Shaping a Helical Minibinder Against a DUF7542 Protein

A tyrosine sits in a loop near the end of the target chain, a DUF7542 family protein from Halobacteria. Around it lie small nonpolar residues, charged side chains and exposed backbone, a surface addressed here by a 90-residue helical minibinder. All structures and effects on binding come from a prediction model, and none has been measured.

Target sequence: MCPKRRPSRSNRARAPFVVSCPDCERSHAVDRPNEAVAFFRRHERLTGHAVEWERPALDVEGLRAAPTDRSLDAVISWLDEQYDDGVPLGVVTAVRSDQGVSMHETFEAIEARRLSGALYEPRDDHLQPV

Starting binder: QKAKLAAWIIRILNLLLKALARIIRAFEKQGKKSKKTRKRKRKLKNLRAEMKRLKRRAKSKDFDPEDAERKKRELQRVQARMAEKYFLKQ

Computed backbone of the complex, before any changes:
Amino acid sequence: MCPKRRPSRSNRARAPFVVSCPDCERSHAVDRPNEAVAFFRRHERLTGHAVEWERPALDVEGLRAAPTDRSLDAVISWLDEQYDDGVPLGVVTAVRSDQGVSMHETFEAIEARRLSGALYEPRDDHLQPV
Amino acid sequence: QKAKLAAWIIRILNLLLKALARIIRAFEKQGKKSKKTRKRKRKLKNLRAEMKRLKRRAKSKDFDPEDAERKKRELQRVQARMAEKYFLKQ
């Protein structure tokens, strides 16, 4: 089938990436994965509640061929091949959410890897493996 | 104060650049052209770019000493990890 004009499809005016707080039962839609990280931080600071991916929208990021057998290190290494100037933190959390790992668990694992020197942040909310 | 901290960070970045370059040359000498070699060359490029950005920021009013101190500590951890991973013998 040859889609003549397929692109947008969804004429839904919604941003494709959705996070939510189970405790507040609120959802928040964003246009970029790192905006979800910003929301997570602000919401946690204000309420003490964790935020989770509801719709990580990995297809919008072009990440459909993610590795199936994936440690955090493997995910970050695979993503590092896709991003030239650091892997967006929100993309890491979105991939890990698709593997069943919460945003909070992913942030904790990332922090541990940063404290060991295995990861660093070349610019805000982007990661690079050593 | 600002110049001293920036110079220290540039020194750490330069050490990391030299270490990566040495690793890359060793692998190429053994005839190993792999995905790992391409990744290391990209990391070298990114570290060079970070050094250029820092040099520009150190000359501008945008230099934030607390952020620079966090960057220094992070790069020191990276340097220690590289030494452990690639240069520790035995």

The tyrosine is the target's Tyr120, and the binder's second and third helices face it. Every substitution is made in the binder, and each mutant is compared with the current lead, initially the starting design.

R81L replaces an arginine in helix 3 that rests against the target's Gly117 and Ala118, close to the like charge of its Arg113. Predicted affinity falls sharply, and the model cannot place the mutant reliably. Any relief from repulsion seems outweighed by losing arginine's reach or polar tip.

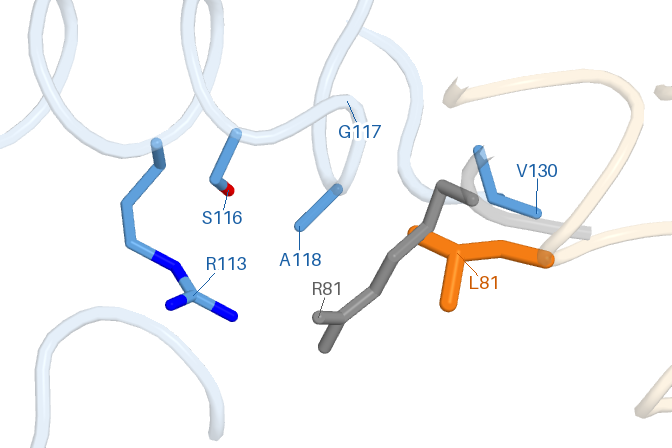
R81L near target Arg113, Gly117 and Ala118, with the old side chain gray, the new one orange and target residues blue. These views use one predicted model apiece and draw its polar contacts as dashes; the text follows the consensus of the predictions, so the two can differ.

K43M/K71W exchanges lysines in helices 2 and 3 that hydrogen-bond to the target backbone at Pro129 and Glu121, respectively. This mutant is predicted to bind worse, and its position is uncertain. Neither replacement keeps the amino group, though either could be responsible.

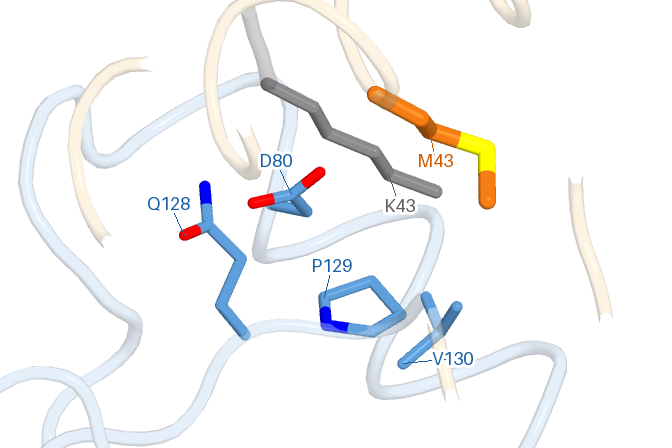
K43M, overlaid on the earlier pose, near target Asp80, Gln128 and Pro129.

In N46H/E74K, the outgoing Asn46 bonds to the backbone of target Asp84. Glu74 forms a salt bridge with target Arg114, lies against Tyr120 and bonds to the Glu121 backbone. The pair is expected to reduce affinity greatly, and no dependable complex emerges. Placing lysine opposite an arginine is a plausible cause, but the histidine may contribute.

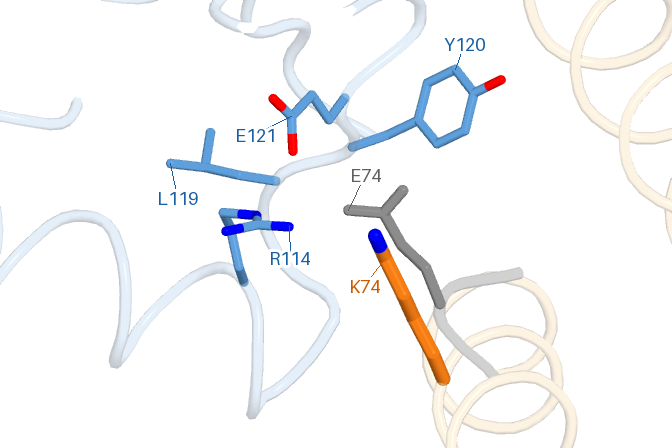
E74K beside target Arg114, Tyr120 and Glu121.

N46D/R81M alters the binder's contacts with target Asp84 and with Gly117 and Ala118. It is predicted to bind far worse, without a settled orientation. Aspartate cannot donate asparagine's hydrogen bond and brings negative charge to an acidic loop, while methionine, like leucine, lacks a polar tip.

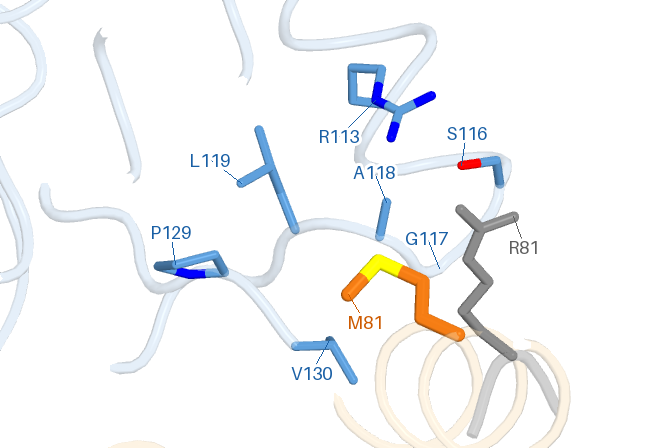
R81M, overlaid on the earlier pose, near target Arg113, Gly117 and Ala118.

K43I/R77D removes the lysine at target Pro129 and a helix 3 arginine that bonds to the backbone of target Arg114 and leans on Leu115. Predicted affinity falls, and the docking becomes unreliable. Both positions lose a hydrogen-bond donor, which may explain the decline.

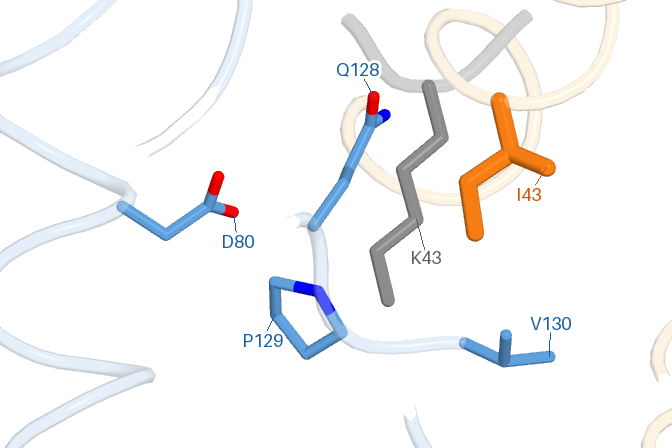
K43I near target Asp80, Gln128 and Pro129.

A26G changes an alanine in helix 1 that has no consistent contact with the target. The substitution is expected to hurt, and the binding mode is unresolved. Contacts offer no explanation, although glycine's flexibility could weaken the helix.

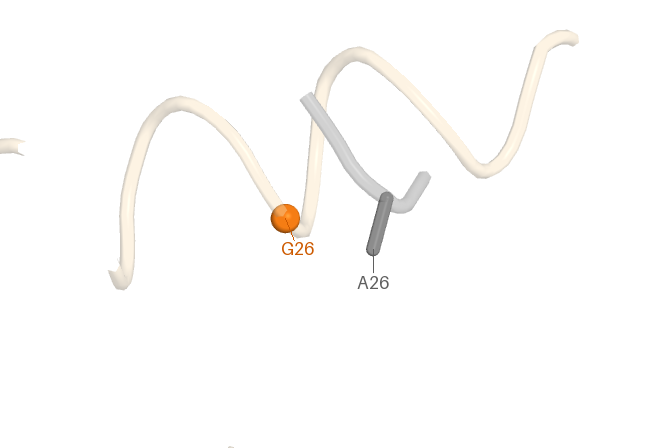
A26G, overlaid on the earlier pose, with no target residue close enough to show.

E74Y/Y86V replaces the glutamate paired with target Arg114 and a tyrosine that grazes target Val130. Predicted affinity drops steeply, with no trustworthy placement. Loss of the carboxylate is the likelier cause, given how little Tyr86 touches, but this pair cannot establish that.

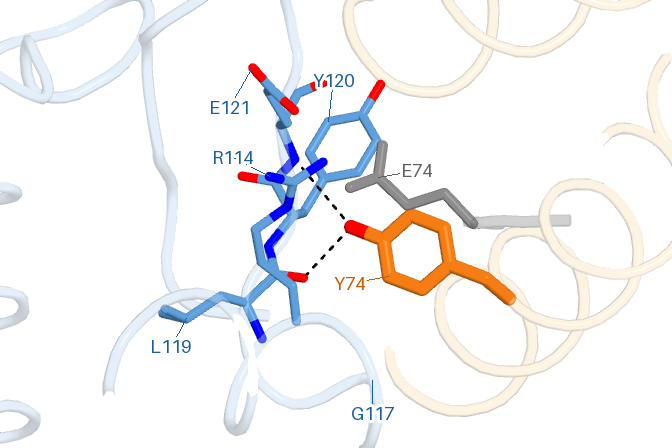
E74Y beside target Arg114, Tyr120 and Glu121.

L75Q substitutes a helix 3 leucine that only brushes target Tyr120. It is expected to enhance affinity greatly and becomes the current lead. Gln75 makes no lasting target contact, and binder Lys71 loses its bond to the target's Glu121. Along helix 2, however, Glu50 now meets target Pro122, Arg53 meets Arg123, and Arg57 forms a salt bridge with Asp124. The benefit appears indirect, perhaps from a change in how the helices sit.

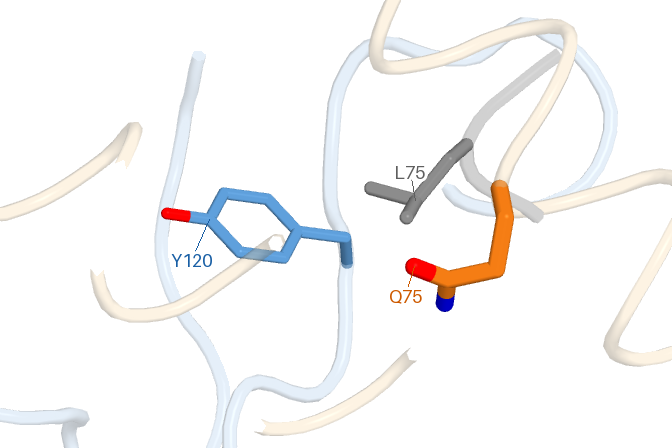
L75Q near target Tyr120.

On this background, L47I changes a helix 2 leucine lying against target Tyr120. The mutant is predicted to bind much worse. Isoleucine still touches the ring, but binder Met82 loses its contact there, and binder Arg53 leaves target Arg123. Branching closer to the backbone may disturb the fit, even with side-chain size unchanged.

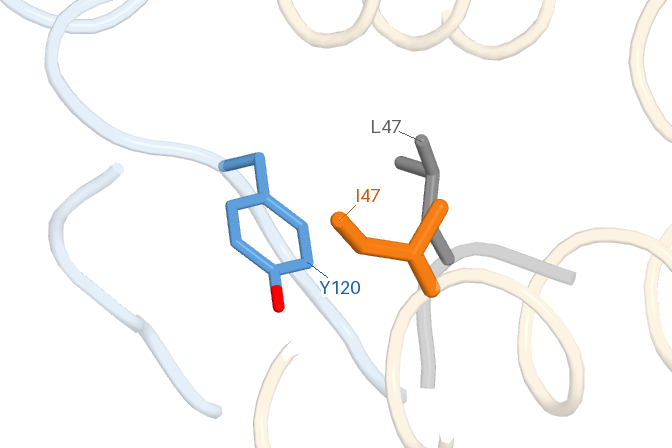
L47I against target Tyr120.

E74A/R81L removes the salt bridge to target Arg114 together with Arg81, which now bonds to the backbone of target Ser116 and touches Gly117, Ala118 and Val130. Predicted affinity falls a long way, and the model finds no convincing arrangement. Helix 3 has probably lost polar anchors that neither replacement can supply.

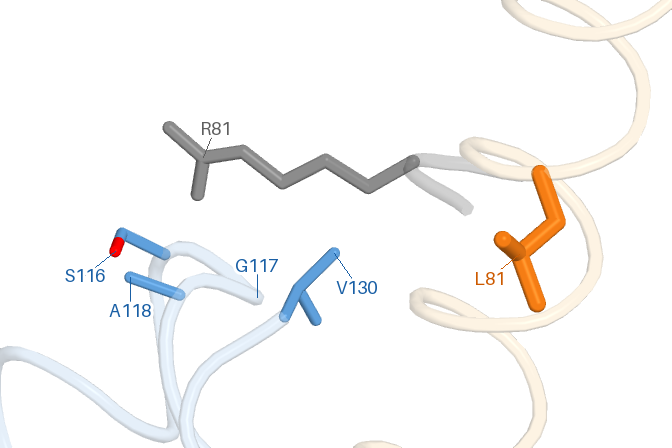
R81L, overlaid on the earlier pose, near target Ser116, Gly117, Ala118 and Val130.

R57V replaces the helix 2 arginine paired with target Asp124. It is expected to hurt severely and leaves the complex ill defined. Short, uncharged valine cannot form that salt bridge and is also a poor helix former.

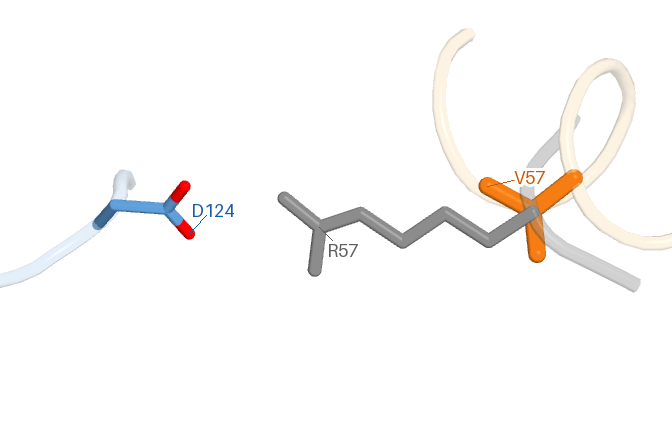
R57V opposite target Asp124.

E50H changes a glutamate that rests on target Pro122, near the like charge of Asp124. Predicted affinity rises, and this mutant becomes the current lead. His50 touches target Pro122 and Arg123 and bonds to the Glu121 backbone, although binder Arg42 and Met82 lose contacts with target Asp84 and Val130, respectively. Relief of repulsion is a likely reason, possibly aided by the new contacts.

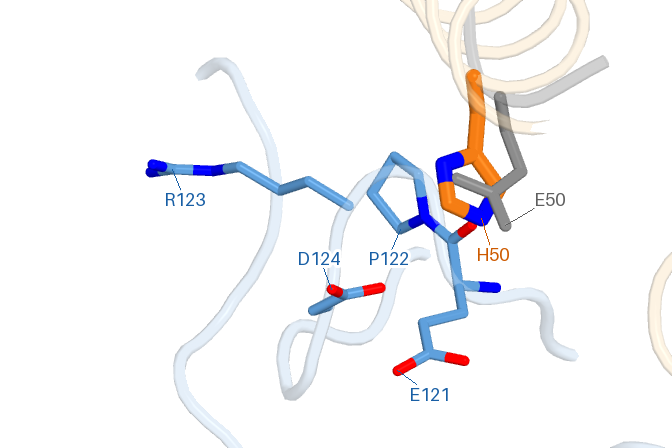
E50H beside target Glu121, Pro122, Arg123 and Asp124.

A49T/E74A combines a change at a helix 2 alanine lacking steady target contact with removal of the glutamate at target Arg114, Tyr120 and Glu121. The mutant is predicted to bind worse. Thr49 skims target Pro122, while Ala74 touches only Leu115. Binder Arg53 gains bonds to target Glu121 and Asp124, apparently too little to replace those of Glu74.

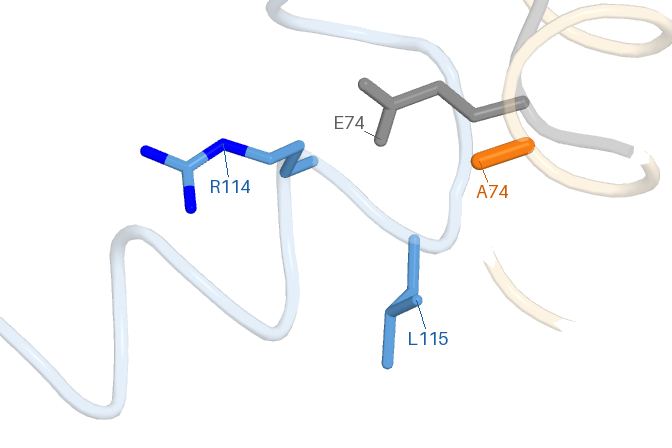
E74A near target Arg114 and Leu115, with the old binder overlaid on the new pose.

V78S replaces a helix 3 valine nestled against target Tyr120 and Val130. It is expected to reduce affinity substantially. Serine holds no steady contact, and binder Glu74 also loses touch with the tyrosine. A small polar group seems unable to fill this nonpolar spot.

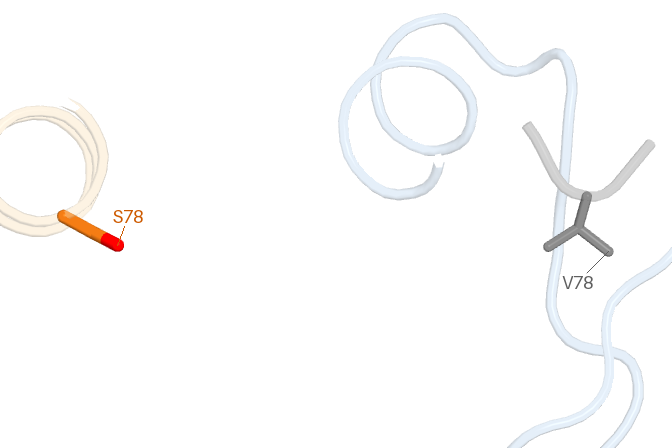
V78S, with the old binder overlaid on the new pose and no target residue close enough to show.

R77N shortens the arginine that lies along target Leu115 and now bonds to the backbone of both Arg114 and Leu115. Predicted affinity falls heavily. Asparagine keeps only the bond to Leu115, and binder Asn46 loses its bonds to target Asp84 and Asp85. Arginine's length and donor groups probably help set the whole binder's position.

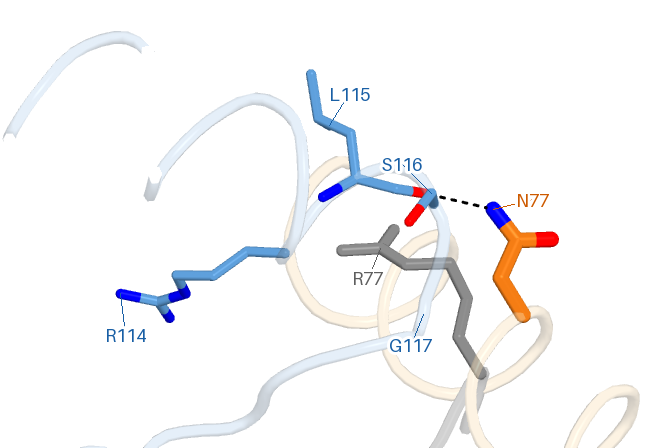
R77N beside target Arg114, Leu115 and Ser116.

E74A alone removes the glutamate's contacts with target Arg114, Tyr120 and Glu121. It is predicted to bind far worse. Alanine again touches only target Leu115, which supports the inference that the carboxylate is an anchor despite the nearby negative charge of Glu121. The milder decline of A49T/E74A suggests that Thr49 partly compensated.

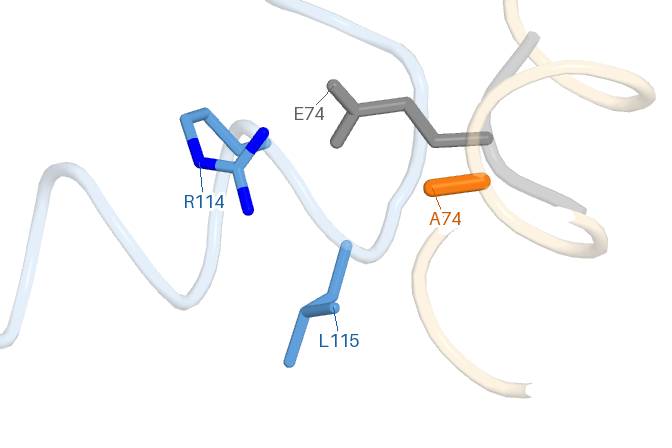
E74A alone near target Arg114 and Leu115, with the old binder overlaid on the new pose.

H50A/R57K changes the histidine at target Glu121, Pro122 and Arg123 and the arginine paired with Asp124. The pair is expected to help and becomes the current lead. Ala50 still touches target Pro122, and Lys57 preserves the salt bridge. Binder Lys71 now also pairs with target Asp124, and the backbone of binder Leu47 bonds to Tyr120. Neither substitution can be credited alone, but histidine's extra contacts appear dispensable, consistent with removal of the acid being what matters at position 50.

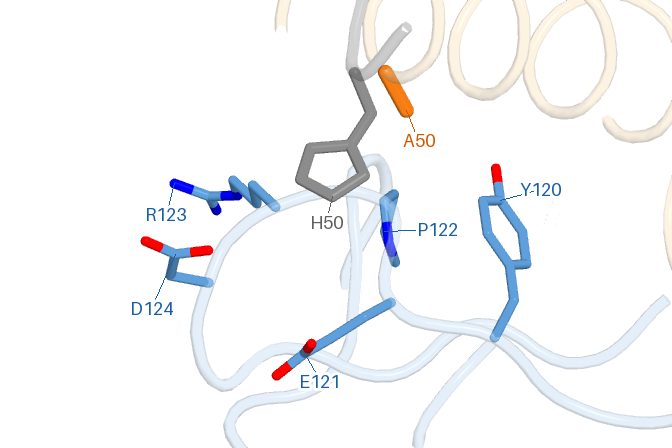
H50A beside target Tyr120, Glu121, Pro122 and Asp124.

This is the best design overall. It carries E50A/R57K/L75Q, has a confidently modelled interface, and is predicted to bind far better than the start.

Final binder: QKAKLAAWIIRILNLLLKALARIIRAFEKQGKKSKKTRKRKRKLKNLRAAMKRLKRKAKSKDFDPEDAERKKREQQRVQARMAEKYFLKQ

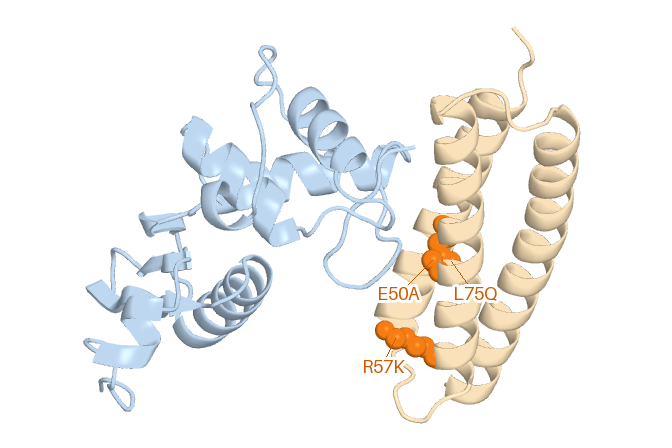
The final complex, with the target pale blue, the binder pale orange and side chains that differ from the start as orange spheres.

Against this target, the predictions favor a closely fitted nonpolar center ringed by polar anchors. Binder Leu47 and Val78 cover target Tyr120, with Val78 also reaching Val130. Binder position 74 calls for glutamate opposite target Arg114, and positions 77 and 81 for arginines that reach the target backbone from Arg114 to Ser116. Position 57 needs a long positive side chain for target Asp124, while an uncharged residue suits position 50 and glutamine is preferred to leucine at 75. Binder Lys39, Arg42, Lys43 and Asn46 meet the target's acidic Asp80, Asp84 and Asp85, although their individual contributions remain untested.

The same predictions argue against isoleucine at binder position 47, serine at 78, an acid at 50 and glycine at 26, and against trading the charged anchors at 57, 74, 77 and 81 for short or nonpolar side chains.